# Nanobody changes against a beta/gamma crystallin

Target, a beta/gamma crystallin from unclassified Hyphomicrobiales: MNRYCALALLLFVGSWPAQAGSPADQGFRKLTGPQIRMVLVGKTFTDETHFSNRYKADGTIDGFSMGKKILNTWRIVTDELCITNSFGELCYAVWKKGTDVQLVYKYSDITLYGSIK

Starting nanobody, numbered sequentially: QVQLQESGGGLVQAGGSLRLSCAASGSDFIIIIMGWYRQAPGKEREQVAGITSKDYTYYADSVKGRFTISRDNDTVYLQMNSLKPEDTAVYYCAALAIDRRGGFQWQGYWGQGTQVTVSS

All structures and binding effects here are a prediction model's plausible guesses, not measurements.

## Threonine in place of Ile30, arginine in place of Tyr56

In the binder, CDR1's Ile30 has no steady contact, while CDR2's Tyr56 rests against target Tyr107. How do polar replacements fare?

Prediction: The pair is computed to be unfavorable, so the starting sequence remains the working design. No reliable pose emerges to show which change matters.

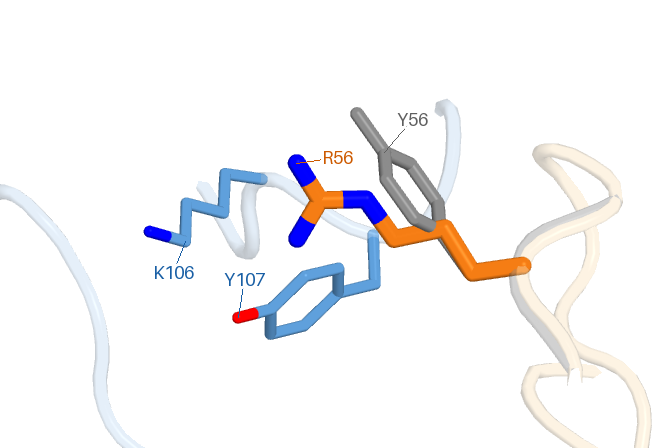
Arginine (orange) in place of Tyr56 (gray), with target Lys106 and Tyr107 (blue). In every panel, a dashed line is a polar contact in that particular model; the text counts only contacts that most of the models share.

## Serine in place of Tyr56

Can a small hydroxyl side chain replace the ring that meets target Tyr107?

Prediction: Serine comes out behind, again without a trustworthy pose. This lone change suggests that the ring helps seat CDR2.

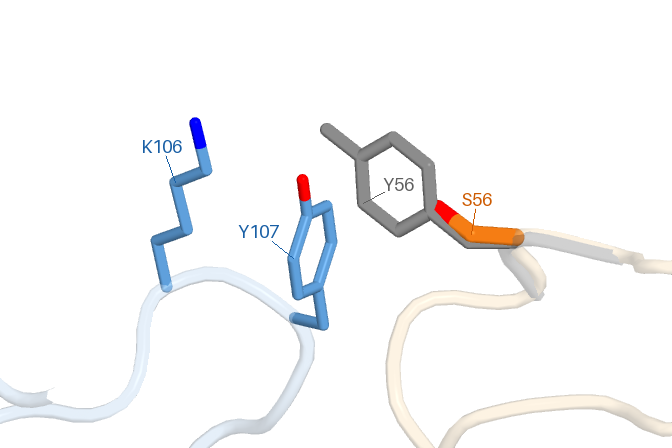
Serine in place of Tyr56, with target Lys106 and Tyr107.

## Histidine in place of Tyr56, isoleucine in place of Gly103

Tyr56 contacts target Tyr107, and CDR3's Gly103 grazes target Phe51 and Leu112. What do a smaller ring and a branched side chain bring?

Prediction: The computed effect is unfavorable. With the binder's placement uncertain, contacts offer no explanation.

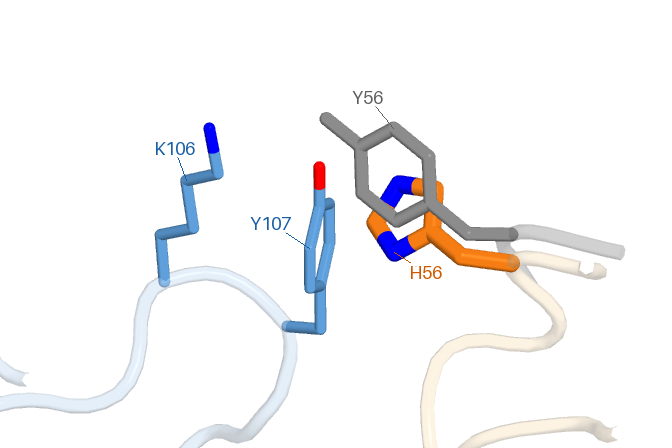
Histidine in place of Tyr56, with target Lys106 and Tyr107.

## Tryptophan in place of Tyr56, isoleucine in place of Asp99

CDR3's Asp99 only brushes target Met66. What if it turns hydrophobic while the ring against target Tyr107 grows?

Prediction: This design falls behind, with no dependable pose. Position 56 may need tyrosine specifically, although only serine is tested alone.

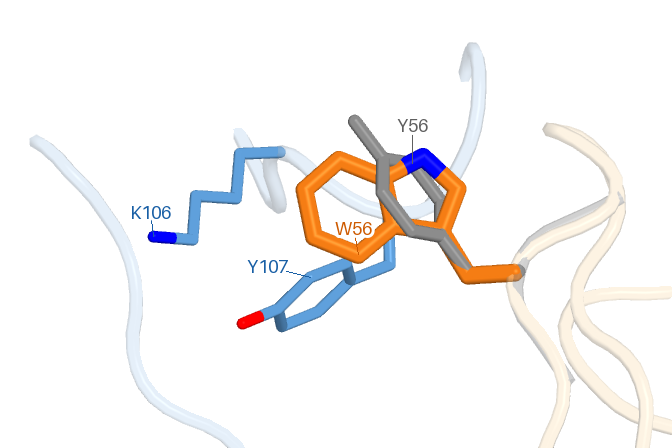
Tryptophan in place of Tyr56, with target Lys106 and Tyr107.

## Serine in place of Thr52, asparagine in place of Gln105

CDR2's Thr52 touches target Tyr107 and hydrogen-bonds to its backbone. CDR3's Gln105 lies against target Ser65 and Ile70. What does trimming both do?

Prediction: The pair comes out ahead and becomes the working design. Ser52 preserves threonine's contacts. Asn105 keeps Ile70 and hydrogen-bonds to target Asn72 and Asn85, suggesting that the shorter amide fits this polar spot, though neither change is isolated. The backbones of binder residues 104 and 105 now bond to target Ser65, replacing Gly102's.

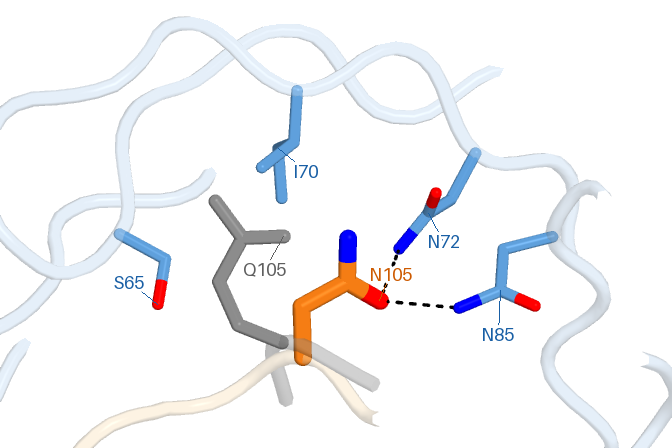
Asparagine in place of Gln105, with target Ser65, Ile70, Asn72 and Asn85.

## Aspartate in place of Arg101, tyrosine in place of Gln107

In CDR3, Arg101 touches target Met66 and bonds through its backbone to target His50, while Gln107 meets target Phe87. How do a charge reversal and a new ring fare?

Prediction: Together they are computed to be favorable, and both are kept. Asp101 retains the His50 bond but leaves Met66, and Asn105 loses its Ser65 bond. Binder Tyr107 sits against Phe87, a plausible aromatic pairing, though either change could explain the gain.

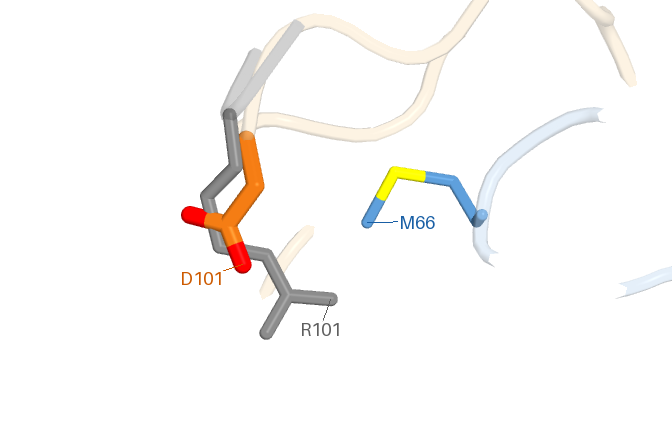
Aspartate in place of Arg101, with target Met66.

## Proline in place of Gly103

Gly103 now skims target His50, Ser65, Met66 and Leu112. What happens when this flexible position stiffens?

Prediction: Proline comes out behind the working design. It packs against target Phe51 and Leu112, but three binder hydrogen bonds disappear: Asp101 to target His50, Phe104 to Ser65, and Asn105 to Asn85. The loop probably needs a shape that proline prevents.

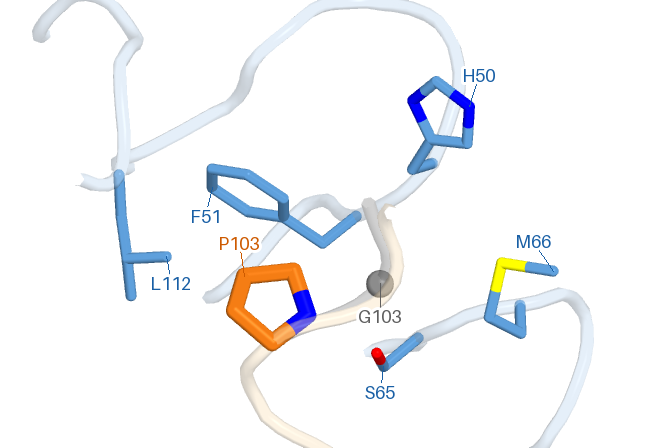
Proline in place of Gly103, with target His50, Phe51, Ser65, Met66 and Leu112.

## Histidine in place of Gly102, leucine in place of Trp106

In CDR3, Gly102 grazes target Asp47, His50 and Phe51. Trp106 covers target Ile83, Thr84, Asn85 and Leu90, bonding to Asn85 through both backbone and side chain. What if one grows and the other shrinks?

Prediction: The result is computed to be unfavorable, and the pose shifts. His102 meets target Gly67. Leu106 touches target Gly88 and Leu90 but loses Ile83 and the side-chain bond. Lacking tryptophan's broad ring and NH donor may contribute.

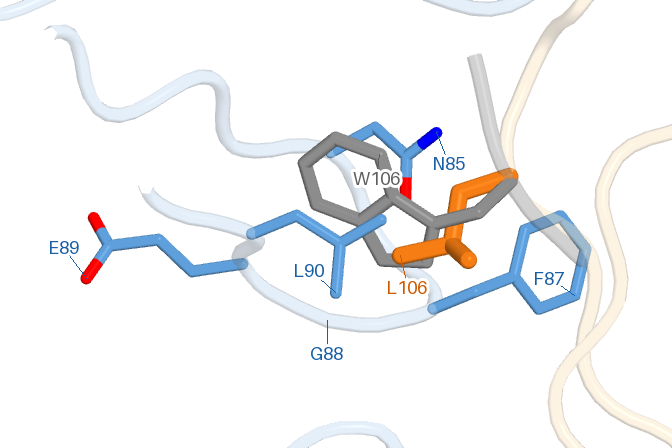
Leucine in place of Trp106, with target Asn85, Phe87, Gly88, Glu89 and Leu90.

## Leucine in place of Gly103

Can a hydrophobic side chain make use of glycine's slight contact with target Leu112?

Prediction: Leucine is computed to be unfavorable. It scarcely reaches Leu112, the binder shifts, and the backbone bonds to target His50 and Ser65 vanish. The loop seems to accommodate a side chain here poorly.

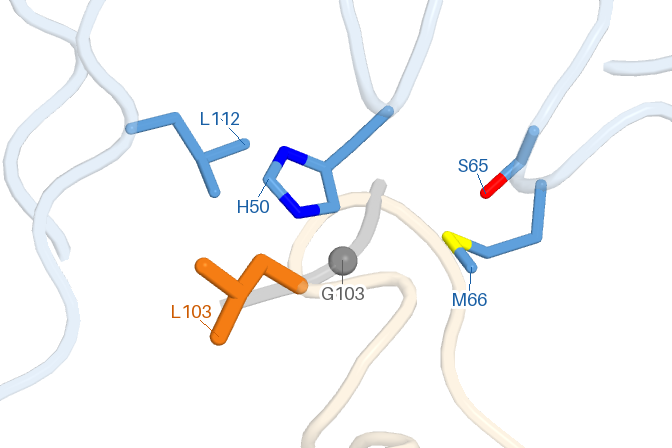
Leucine in place of Gly103, with target His50, Ser65, Met66 and Leu112.

## Asparagine in place of Gly103, isoleucine in place of Tyr107

Gly103 lies near target Ser65, and binder Tyr107 leans on target Phe87. How do an amide and an aliphatic side chain compare?

Prediction: They come out behind, although Asn103 hydrogen-bonds to Ser65 and Ile107 still meets Phe87. Contacts do not explain this; losing either glycine's flexibility or the ring might.

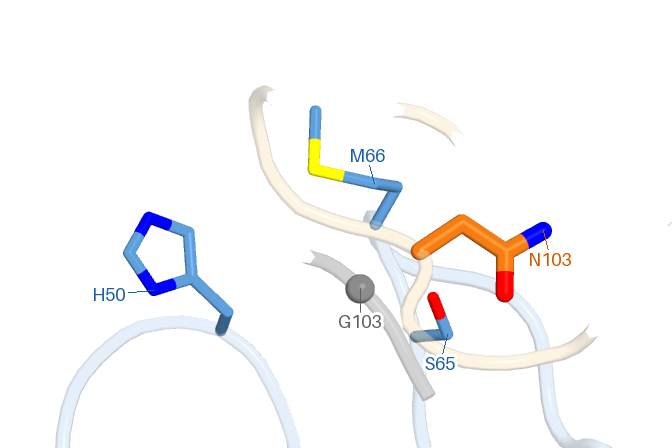
Asparagine in place of Gly103, with target His50, Ser65 and Met66.

## Phenylalanine in place of Ile98

CDR3's Ile98 packs against target Ile110. Does a larger hydrophobic group suit this spot?

Prediction: Phenylalanine is computed to be favorable and joins the working design. It spans target Leu90 and Ile110, probably covering more nonpolar surface. Binder Ile32 also gains target Leu90 and Tyr105, and binder Lys54 bonds to target Ser108's backbone.

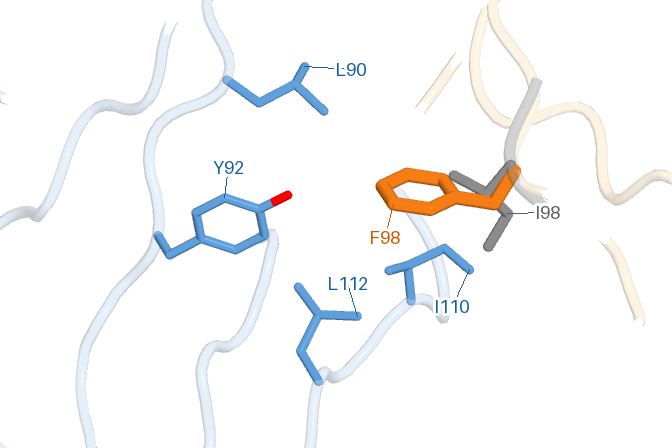
Phenylalanine in place of Ile98, with target Leu90, Tyr92, Ile110 and Leu112.

## Glutamate in place of Ser52, tyrosine in place of Phe104

Ser52 bonds to target Tyr107's backbone. CDR3's Phe104 nestles among target Phe45, Phe51, Asn53, Ile70, Ile83 and Leu112. What do an added charge and hydroxyl do?

Prediction: The design comes out far behind, in a shifted pose. Glu52 has no steady contact, and Tyr104 packs only against target His50, Phe51 and Leu112. The largely nonpolar pocket may reject a hydroxyl, but the lost bond at 52 could matter too.

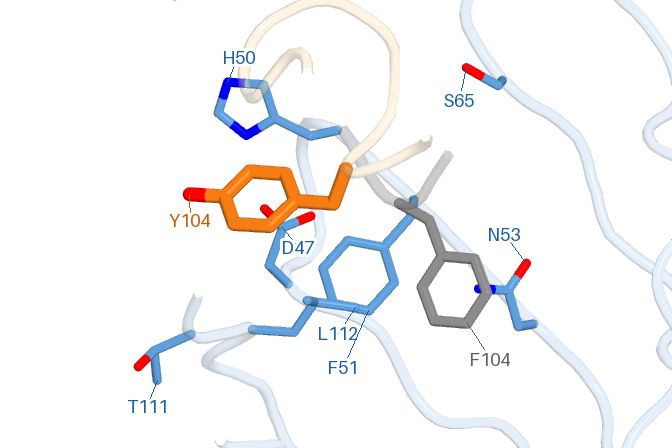
Tyrosine in place of Phe104, with target His50, Phe51, Asn53 and Leu112 among the residues drawn.

## Tyrosine in place of Ile32, tryptophan in place of Asp99

CDR1's Ile32 touches target Leu90, Tyr105, Ser108 and Ile110, while Asp99 brushes target Met66. How do two large rings fare?

Prediction: The computed effect is strongly unfavorable. Tyr32 loses Ser108, Trp99 finds no steady partner, and binder Tyr56 leaves target Lys106. These modest differences hardly explain so large a drop.

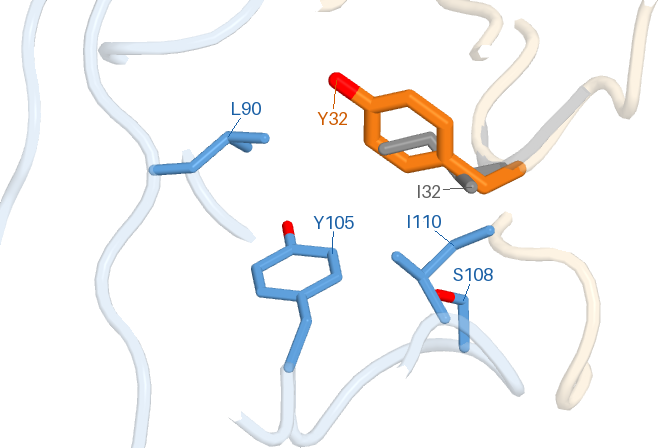
Tyrosine in place of Ile32, with target Leu90, Tyr105, Ser108 and Ile110.

## Arginine in place of Ser53, serine in place of Gly102

CDR2's Ser53 skims target Tyr107, Ser108 and Asp109, and Gly102 grazes target His50. What follows from enlarging both?

Prediction: This pair lands far behind. Arg53 forms a salt bridge with Asp109, and Ser102 makes only glancing contacts. Binder Ile32, Lys54 and Tyr56 each lose an interaction, which perhaps outweighs the bridge.

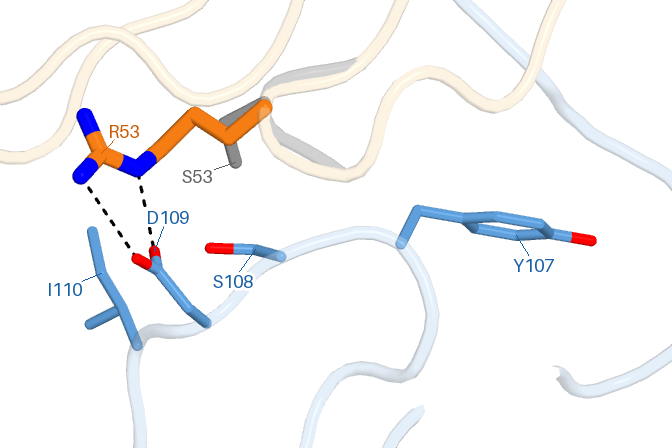
Arginine in place of Ser53, with target Tyr107, Ser108, Asp109 and Ile110.

## Tyrosine in place of Asp99, asparagine in place of Asp101

Asp99 brushes target Met66, and Asp101's backbone bonds to target His50. Do their charges matter?

Prediction: The design comes out about level and is not adopted. Tyr99 has no steady contact, while Asn101 keeps the bond and touches Met66. Neither charge appears essential.

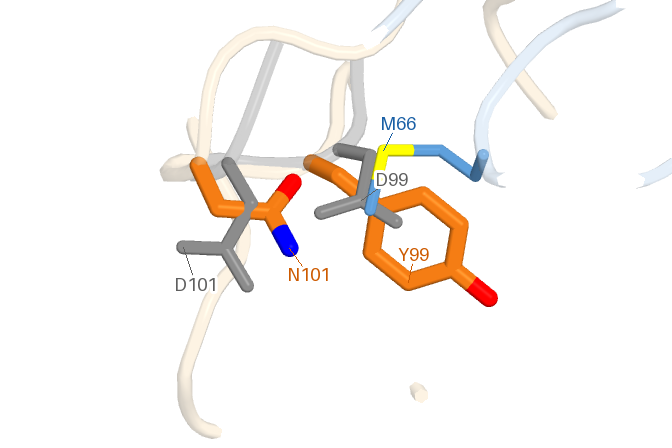
Tyrosine in place of Asp99 and asparagine in place of Asp101, with target Met66.

## Histidine in place of Phe98, asparagine in place of Gly108

Phe98 bridges target Leu90 and Ile110, and CDR3's Gly108 grazes target Phe87. What does extra polarity bring?

Prediction: The changes are computed to be unfavorable. Asn108 reaches target Leu7 and Phe87, but His98 loses Leu90, and binder Asn105 loses its bond to target Asn72. Histidine may suit this hydrophobic patch less well.

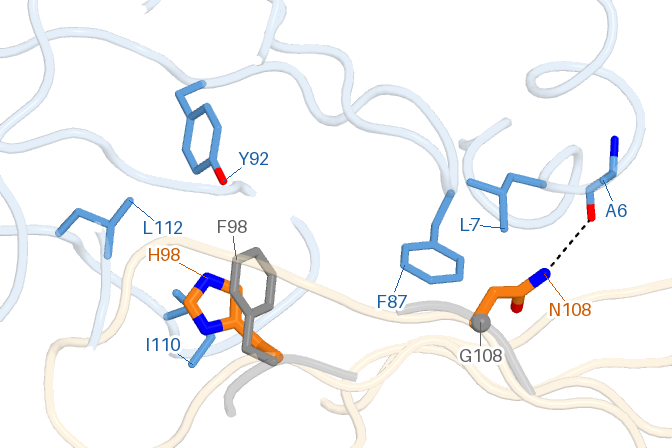
Histidine in place of Phe98 and asparagine in place of Gly108, with target residues including Leu7, Phe87 and Ile110.

## Leucine in place of Gly103, serine in place of Asn105

Gly103 makes only light contacts, whereas Asn105 bonds to target Asn72 and Asn85. How does moving bulk from 105 to 103 fare?

Prediction: It comes out behind. Leu103 meets target Ile110, but the backbone bonds to target His50 and Ser65 go, as with leucine alone. Ser105, probably too short, makes neither of asparagine's bonds.

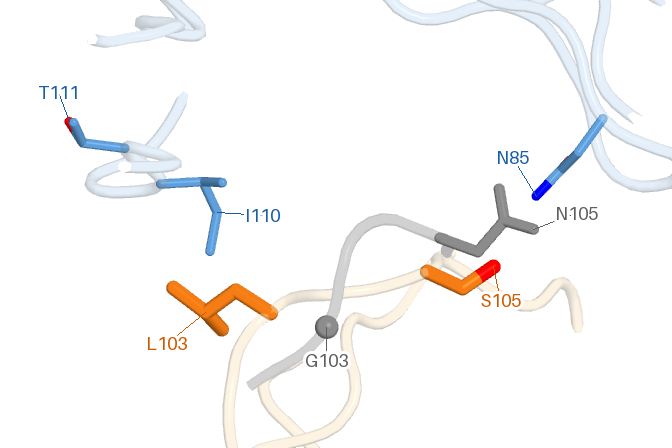
Leucine in place of Gly103 and serine in place of Asn105, with target Asn85, Ile110 and Thr111.

## Leucine in place of Phe104, leucine in place of Asn105

Phe104 occupies the pocket around target Phe51 and Ile83, and Asn105 bonds to target Asn72 and Asn85. Can leucines do these jobs?

Prediction: The pair is computed to be strongly unfavorable, and the binder shifts. Leu104 retains only target Asn53, Ile83 and Leu112. Leu105 touches target Ser65 and Met66 but cannot form the amide's bonds. Both losses plausibly contribute.

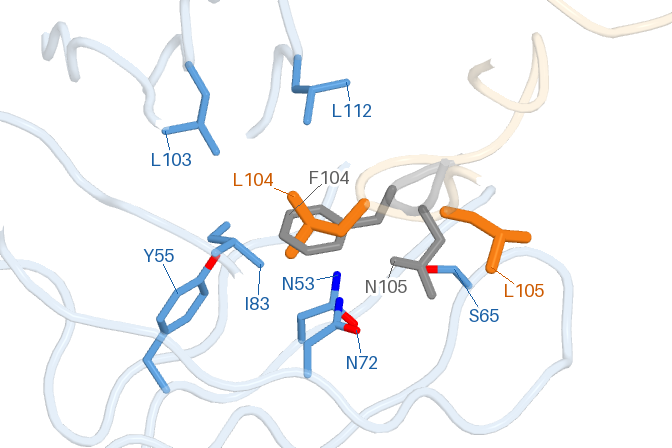
Leucine in place of both Phe104 and Asn105, with target residues including Asn53, Ser65, Asn72, Ile83 and Leu112.

## What the predictions favor

The best design carries Ser52, Phe98, Asp101, Asn105 and Tyr107. It comes out far ahead of the start, with a moderately confident predicted interface.

Final sequence: QVQLQESGGGLVQAGGSLRLSCAASGSDFIIIIMGWYRQAPGKEREQVAGISSKDYTYYADSVKGRFTISRDNDTVYLQMNSLKPEDTAVYYCAALAFDRDGGFNWYGYWGQGTQVTVSS

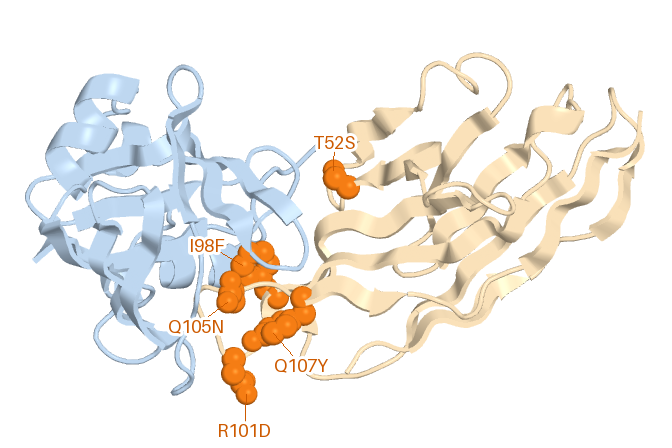
The final complex, with the target pale blue, the binder pale orange and the changed side chains as orange spheres.

The predictions favor a CDR3 that combines aromatic packing with well-placed hydrogen bonds. Binder Phe104 fills the mostly hydrophobic pocket, Phe98 spans target Leu90 and Ile110, Trp106 covers target Ile83 and Asn85, and Tyr107 meets target Phe87. A short amide at 105 reaches target Asn72 and Asn85, while glycine at 103 appears to preserve the loop's shape.

Elsewhere, they favor binder Ile32 against the target's Leu90 and Ile110 patch, with a small hydroxyl at 52 and tyrosine at 56 against target Tyr107. Binder positions 99 and 101 seem more tolerant.

They argue against replacing binder Gly103 or Tyr56 and, less certainly because the changes come in pairs, against bulk at 32, 52, 53 or 102, polarity at 98 or 104, and smaller side chains at 104 or 106. A new contact offers little predicted benefit when established ones are lost.